The target is the addiction module toxin RelE from Flavobacteriaceae.

Target sequence: MNYKLKILPRAKFDLKEIAVWYDEEVQKGLGKRFLSSVKREMALVQKNPLFFQTKYDNNKTVLVRNFPYLIHYEIINSHIVVKAVLHTARSPKNYPK

Starting nanobody, numbered sequentially rather than by an antibody scheme: QVKLEESGGGLVQAGRSLRLSCAASEHLDRLYVMGWFRQAPGKERESVAVIFSDGGFTSYADSVKGRFTISRDNAKKTLYLQMNSLKPEDTAVYYCAAFNELNPRYVSWGQGTQVTVSS

This is the structural model for those sequences.
């Protein structure tokens, strides 16, 4: 089965904000490395979409390799729906529904 | 606000080594990307090396890869920069920085320490 990615508006905003901050405040090029790692992790999820356990409600999380961020997603039909990208230290009250 | 204090700078001959230290006023183990930056006379401040809170990920400017190593000791609240095979172009004021990943508008800088590399 071939699962397609759907990145919701909040997750798009999260990715942009994180990448811009890394590139502009921390180190030029680091934001692009972050986005590349996100793309890599999502490709791995696409290969084995049901492998990861549900963490809360109907959502799963996967760590972005080399960065302290979790991708929050849900499997809905044949889509991987990316809802948010949040720092590992972020309080659960900021999690998507 | 985290207070940062650099030390270990000085005058050194090319090819030699220096180790910079940055003492922090509080624990840095969960919220901060730490980094070393430098500013040479007449140039913009540039990122040299960064290290993430988990200590596993580091990133270096191309000009220092293979020569410089960033590390952190969270128990001692200290960030280090080991600078090997120093070159005259490494001459700059070196700054320690702490970037709060949960509050991105919050960044702390040290006062800087001078590194001068003579040929």
């Amino acid at each position: 089965m071939n699962y397609k990615l759907k990145i919701l508006p909040r997750a798009k905003f999260d990715l942009k904000e994180i990448a811009v901050w890394y590139d502009e405040e921390v180190q030029k090029g680091l934001g692009k490395r972050f986005l590349s790692s996100v793309k890599r992790e999502m490709a791995l999820v696409q290969k084995n979409p049901l492998f990861f356990q549900t963490k809360y409600d109907n959502n799963k999380t996967v760590l972005v390799r080399n960065f302290p961020y979790l991708i929050h997603y849900e499997i809905i039909n044949s889509h991987i729906v990316v809802k948010a990208v949040l720092h590992t230290a972020r309080s659960p009250k900021n999690y998507p529904k | 606000q985290v207070k940062l204090e650099e030390s270990g700078g000085g005058l050194v001959q090319a090819g030699r080594s220096l180790r910079l230290s940055c003492a922090a006023s509080e624990h840095l183990d969960r919220l901060y990307v730490m980094g070393w930056f430098r500013q040479a006379p007449g140039k913009e401040r540039e990122s040299v090396a960064v290290i993430f809170s988990d200590g596993g990920f580091t990133s270096y400017a191309d000009s220092v890869k293979g020569r410089f190593t960033i590390s952190r000791d969270n128990a001692k609240k200290t960030l280090y920069l080991q600078m090997n095979s120093l070159k005259p172009e490494d001459t700059a004021v070196y700054y320690c920085a702490a970037f709060n990943e949960l509050n991105p508008r919050y960044v702390s800088w040290g006062q800087g320490t001078q590194v001068t590399v003579s040929s």

All structures and effects on binding described here are computational predictions, and none has been measured.

## Variant 1: E101L

The CDR3 mutation E101L scores below the starting design, which remains the running best. The binder's Glu101 lies against the target's Trp21 and His87 and hydrogen-bonds to its Tyr22. Leucine cannot form that bond, which may explain the loss, although the variant has no reliable pose in which to check this.

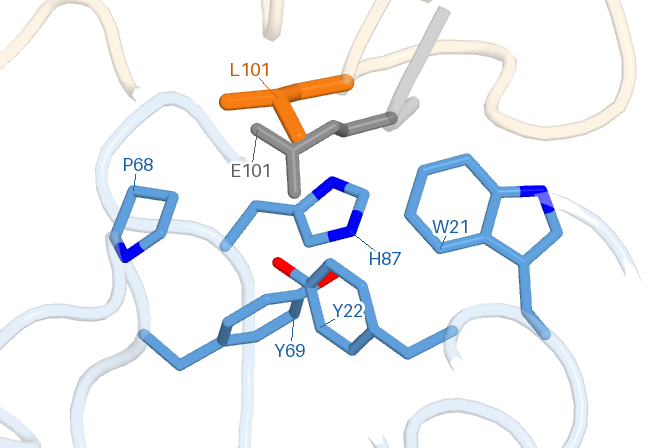
E101L near the target's Trp21, Tyr22 and His87, with the old side chain in gray, the new one in orange and target residues in blue. The close-ups each come from a single predicted structure, whose polar contacts are dashed; the text counts only contacts that most of the models share.

## Variant 2: F57W, S59N and N100D

Combining F57W and S59N in CDR2 with N100D in CDR3 is predicted to be severely damaging. In the starting binder, Phe57 rests against the target's Leu30, Arg33, Asn66 and Phe67, Ser59 hydrogen-bonds to Gln27 and Arg33, and Asn100 only grazes Trp21. Larger CDR2 side chains might crowd this patch, but the variant cannot be placed with confidence and no single mutation can be blamed.

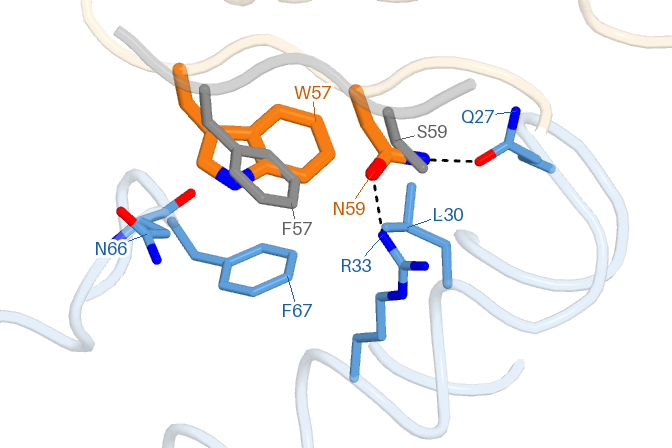
F57W and S59N beside the target's Gln27, Leu30, Arg33, Asn66 and Phe67.

## Variant 3: P104R

With P104R in CDR3, predicted affinity rises, and the variant becomes the running best. Proline touches only the target's Trp21. Arginine lies along both Ile18 and Trp21, makes a hydrogen bond involving the backbone with Trp21, and forms another with Tyr69. The binder's Glu101 also settles against the target's Tyr22. A long side chain with a polar tip plausibly suits this site, where nonpolar surface adjoins a tyrosine hydroxyl.

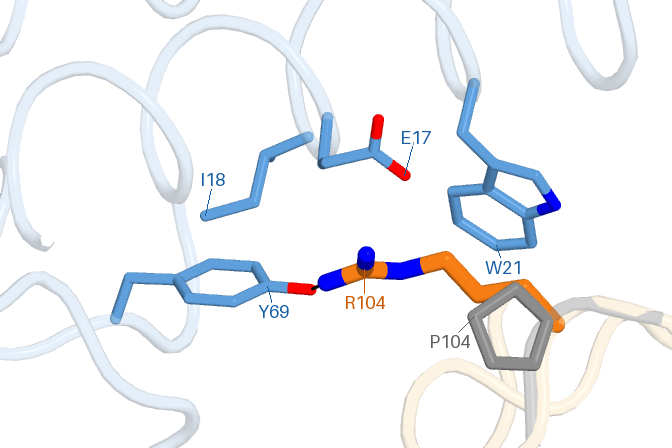
P104R with the target's Glu17, Ile18, Trp21 and Tyr69.

## Variant 4: S53L

S53L in CDR2 is predicted to stabilize the complex and is carried forward. Neither serine nor leucine makes a lasting contact with the target. The binder's neighboring Asp54, however, now touches the target's Pro68 and hydrogen-bonds to Thr88, while the binder's Phe57 loses contact with the target's Leu30. The benefit therefore seems indirect, perhaps arising from a shift in the loop.

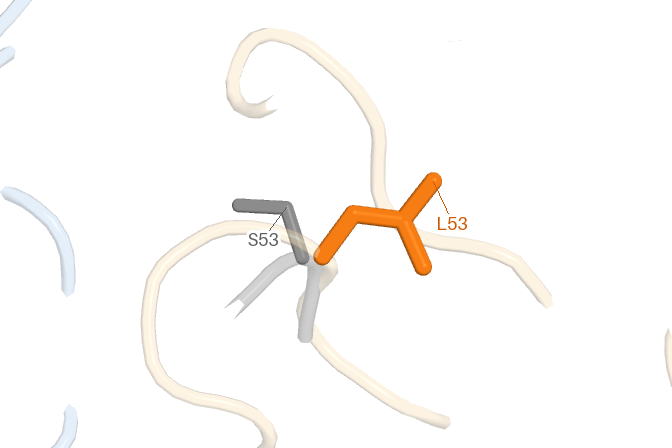
S53L, with no target residue close enough to be drawn.

## Variant 5: D54S

The adjacent mutation D54S scores above the running best and is retained. Serine keeps the contact with the target's Pro68 but gives up aspartate's hydrogen bond to Thr88, and the binder's Arg30 loses contact with the target's Ala89. These losses do not explain the gain. One possibility is that a small, neutral side chain is easier to accommodate beside proline than a carboxylate, which is costly to strip of water.

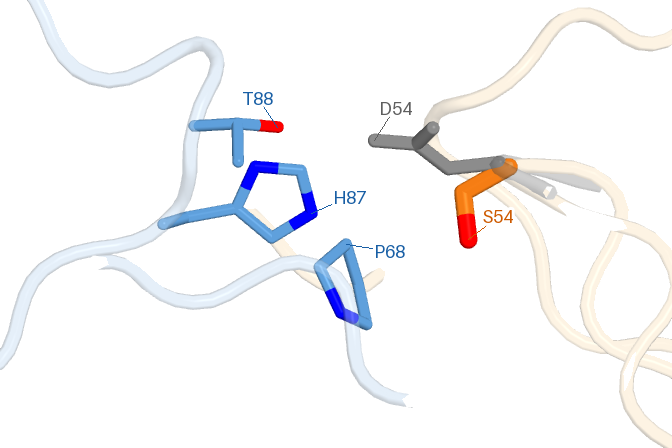
D54S beside the target's Pro68, His87 and Thr88.

## Variant 6: F52L

F52L in CDR2 is predicted to be tolerated, but brings no advantage and is not kept. The binder's Phe52 spans the target's Tyr22, Leu30, Phe67 and Pro68, whereas leucine reaches only Phe67. The binder's Val50 gains a contact with the target's Gln27. Despite its broad footprint, the aromatic ring appears replaceable by a smaller hydrophobic group.

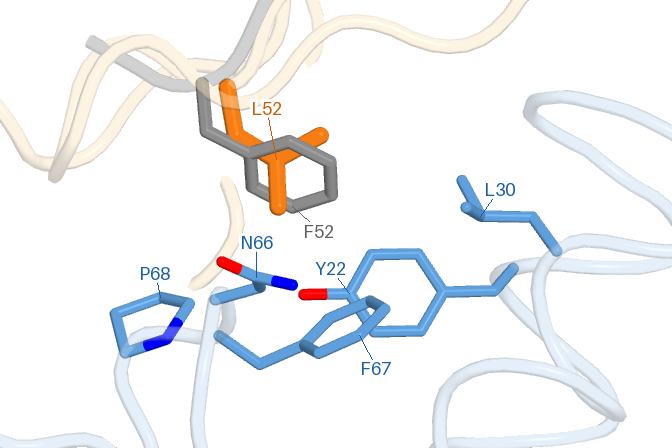
F52L among the target's Tyr22, Leu30, Asn66, Phe67 and Pro68.

## Variant 7: S54G, F57Y and S59D

Predicted affinity falls when S54G, F57Y and S59D are introduced together in CDR2, so all are discarded. Glycine loses the contact with the target's Pro68, and tyrosine keeps Asn66 and Phe67 but not Arg33. Aspartate lies against the target's Leu30 and Arg33 and forms a salt bridge with the latter, yet of serine's hydrogen bonds it keeps only the backbone one to Gln27. Elsewhere, the binder's Val50 gains contact with Gln27, and its Arg104 loses a salt bridge that the running best makes with the target's Glu17. The new charge pair apparently does not offset the combined losses.

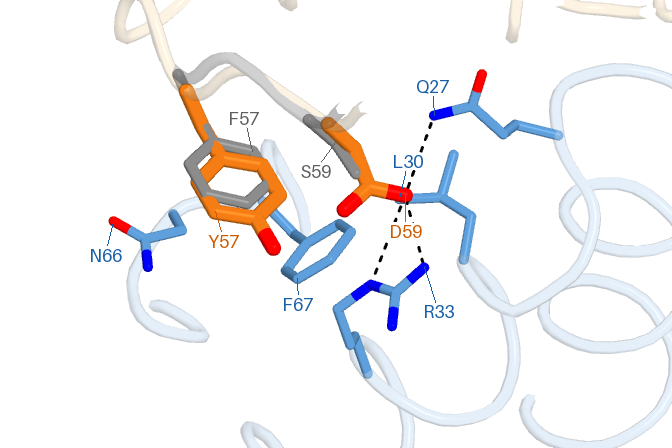
S59D and F57Y with the target's Gln27, Leu30, Arg33, Asn66 and Phe67.

## Variant 8: N100Q, L102Y and R104M

The CDR3 mutations N100Q, L102Y and R104M are together predicted to destabilize the complex greatly, and the running best stands. The binder's Asn100 has little contact to lose, but its Leu102 lies against the target's His87 and Ala89. Methionine at 104 can reproduce neither arginine's salt bridge to the target's Glu17 nor its hydrogen bond to Tyr69. Added bulk at 102 and lost polarity at 104 are both plausible causes, though no dependable pose emerges.

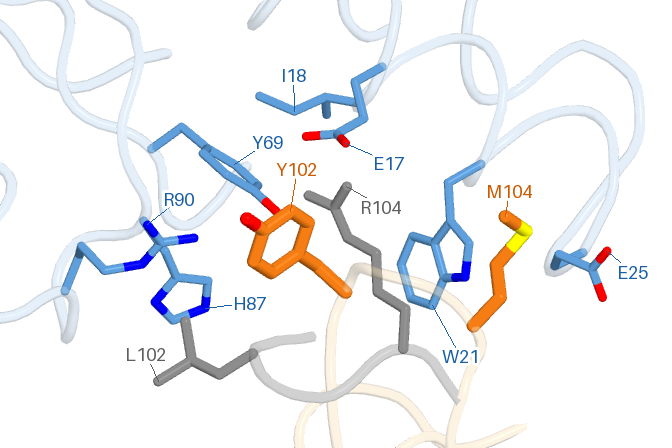
L102Y and R104M laid onto the earlier design's pose, near the target's Glu17, Trp21, Tyr69, His87 and Arg90.

## Variant 9: F57V

F57V leaves predicted affinity essentially unchanged and is not adopted. Valine retains the contact with the target's Asn66 but no longer reaches Arg33 or Phe67, while the binder's Arg104 regains its backbone hydrogen bond with the target's Trp21. The ring at 57 thus seems to contribute less than its contacts suggest.

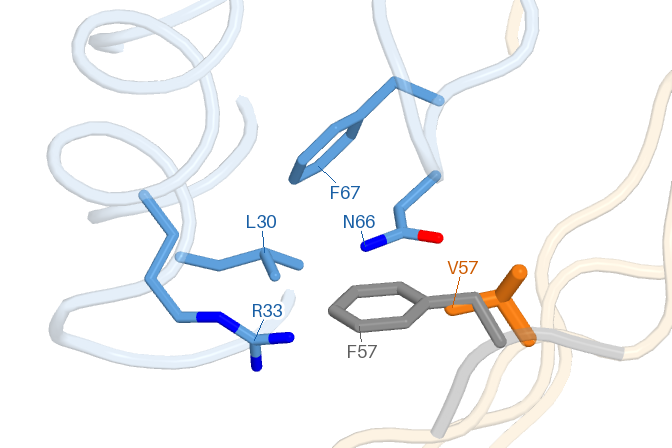
F57V near the target's Leu30, Arg33, Asn66 and Phe67.

## Variant 10: L31G, S59R and R104K

Together, L31G in CDR1, S59R and R104K are expected to reduce affinity, and none is kept. The binder's position 31 has only marginal contact with either residue. Arginine at 59 still hydrogen-bonds to the target's Gln27, but brings a positive charge close to the target's Arg33. Lysine at 104 keeps the target's Trp21 and Tyr69 but loses Glu17 and Ile18, and the binder's Phe37 loses contact with the target's Val26. Charge repulsion is a reasonable suspect, although it is not tested alone.

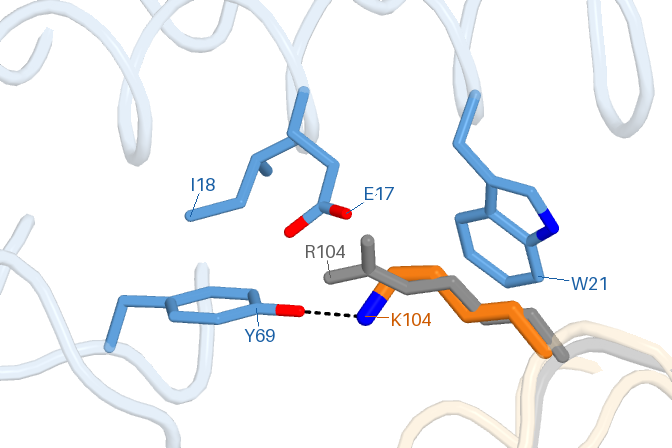
R104K with the target's Glu17, Ile18, Trp21 and Tyr69.

## Variant 11: R30S, V33I and T58V

R30S and V33I in CDR1, combined with T58V in CDR2, are predicted to be advantageous and give the new running best. The binder's position 30 has no steady contact before or after, and its position 58 only skims the target's Arg33. At binder position 33, valine scarcely reaches the target's Val26, whereas isoleucine fits against Trp21, Tyr22 and Val26. Better filling of this hydrophobic patch is a plausible explanation, but the gain can be assigned only to the set.

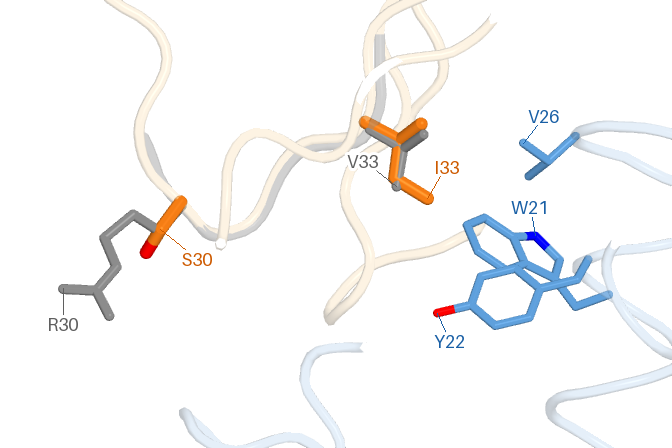
V33I and R30S, shown with the target's Trp21, Tyr22 and Val26.

## Variant 12: F99I

F99I in CDR3 scores about level with the running best, which stays in place. Phenylalanine covers the target's Trp21, Glu25 and Val26, while isoleucine retains only Trp21. The binder's Ile33 also loses the target's Tyr22, and its Glu101 gains Pro68 but loses a hydrogen bond to Tyr69. Hydrophobic contact with Trp21 may be enough at this position.

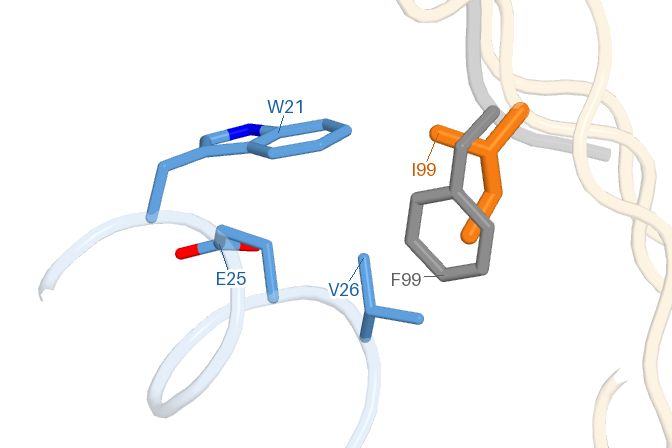
F99I beside the target's Trp21, Glu25 and Val26.

## Variant 13: R104Q

R104Q is predicted to be tolerated, without a gain, so arginine stays. In the current running best, Arg104 lies against the target's Trp21 and hydrogen-bonds to Tyr69, with no salt bridge to Glu17. Glutamine keeps the Trp21 contact, but neither it nor the binder's Glu101 now bonds to Tyr69. Positive charge at 104 and the bonds to Tyr69 therefore appear dispensable in this background.

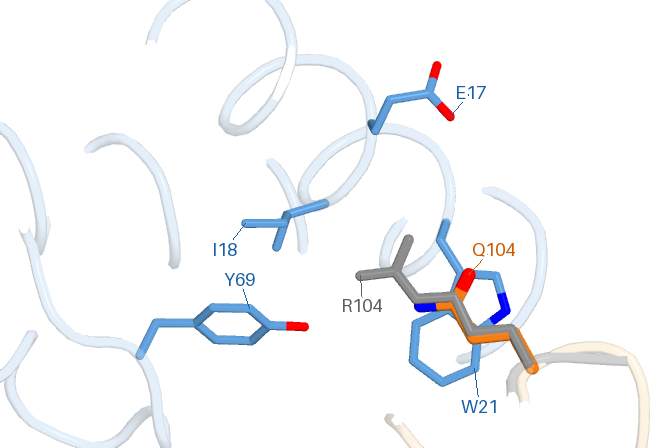
R104Q near the target's Glu17, Ile18, Trp21 and Tyr69.

## Variant 14: V58L

V58L is expected to have little effect on affinity and is not carried forward. Both side chains merely brush the target's Arg33, consistent with a peripheral position where extra nonpolar bulk finds little to engage.

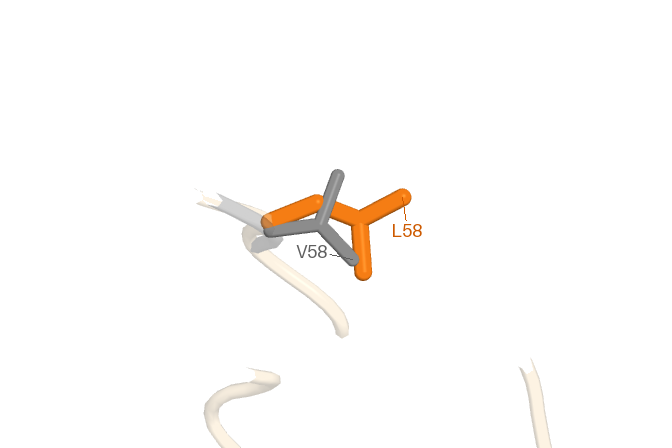
V58L, with no target residue near enough to be shown.

## Variant 15: F52I, L102N and R104F

With F52I, L102N and R104F, predicted affinity falls sharply, and the variant is set aside. Isoleucine at 52 keeps only the target's Phe67, asparagine at 102 leaves His87 and hardly reaches Ala89, and phenylalanine at 104 makes no stable contact. The binder's Phe37 and Phe57 also lose the target's Val26 and Phe67, respectively. Since F52L tolerates a similar loss of contacts, the CDR3 mutations may matter more, though isoleucine's different branching could also contribute.

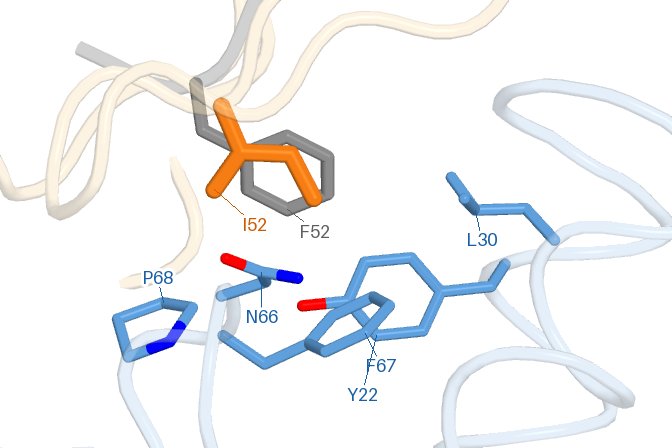
F52I among the target's Tyr22, Leu30, Asn66, Phe67 and Pro68.

## Variant 16: S54L

S54L scores below the running best, so serine is retained. Both residues touch the target's Pro68, and the contacts offer no explanation. Because serine also outperforms aspartate here, the site may simply favor a small, uncharged side chain.

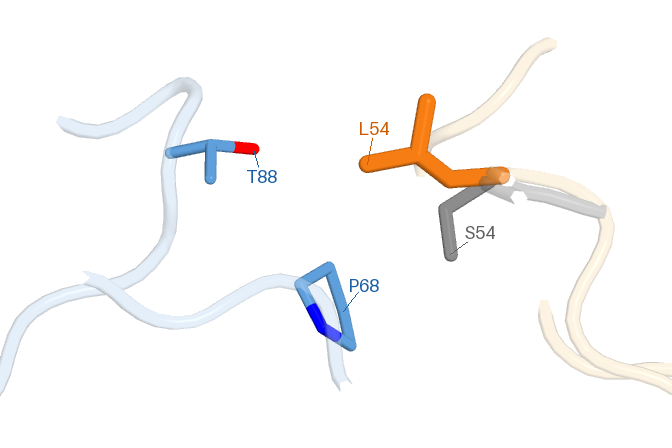
S54L beside the target's Pro68 and Thr88.

## Variant 17: L31D

L31D is predicted to be neutral and is not adopted. Leucine only grazes the target's His87 and Ala89, and aspartate only His87. The binder's Leu102 and Arg104 pick up contacts with the target's Arg90 and Ile18, respectively, without evident benefit. Position 31 is probably exposed enough to accept a charge.

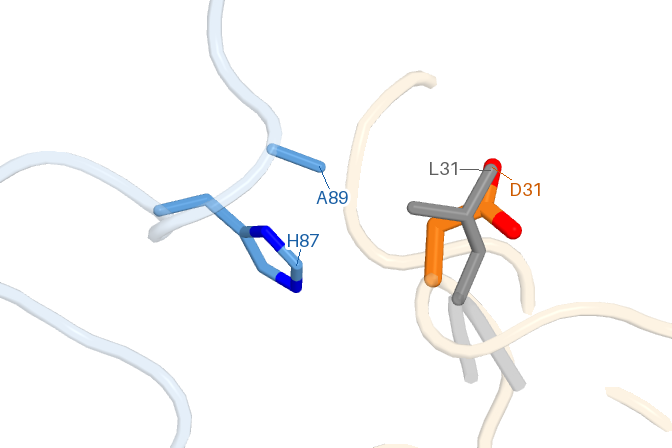
L31D near the target's His87 and Ala89.

## The final design and the target's preferences

Variant 11 is the best design overall. It carries R30S, V33I, S53L, D54S, T58V and P104R, scores far above the starting nanobody, and has a confidently predicted interface.

Final sequence: QVKLEESGGGLVQAGRSLRLSCAASEHLDSLYIMGWFRQAPGKERESVAVIFLSGGFVSYADSVKGRFTISRDNAKKTLYLQMNSLKPEDTAVYYCAAFNELNRRYVSWGQGTQVTVSS

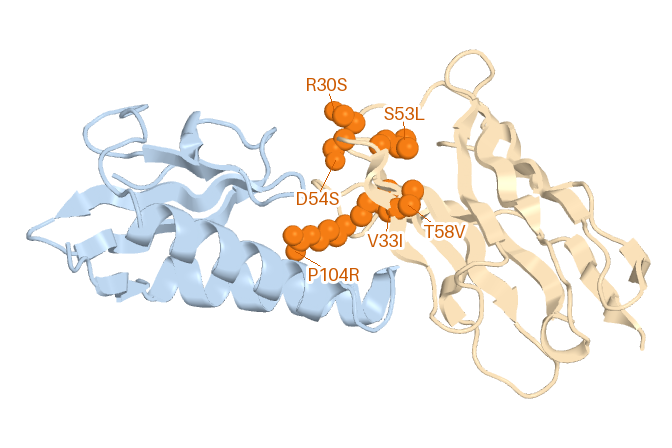
The final complex, with the target in pale blue, the binder in pale orange and side chains that differ from the start as orange spheres.

The predictions favor hydrophobic coverage of the target's helical Trp21, Tyr22 and Val26, supplied chiefly by the binder's Ile33 and Phe99, with Phe37 and Val50 adjoining Val26. Binder positions 52 and 57 cover the target's loop from Asn66 to Pro68, and Leu102 covers His87 and Ala89. Phenylalanine at 52, 57 or 99 can individually give way to a smaller hydrophobic residue, although none of these mutations helps.

Among polar residues, the predictions favor glutamate at binder position 101, where it bonds to the target's Tyr22, and a long polar side chain at 104, either arginine or glutamine, alongside Trp21. The binder's Ser47 and Ser59 hydrogen-bond to the target's Gln27, and every variant that replaces Ser59 fares worse, though always with other mutations present. In CDR2, leucine is preferred to serine at 53 despite making no steady contact, and serine is the best residue tried at 54.

The clearest choices to avoid are leucine at 101 and leucine or aspartate at 54. Evidence from combined mutations also argues, less firmly, against a positive charge facing the target's Arg33 and against replacing Leu102 while making position 104 nonpolar.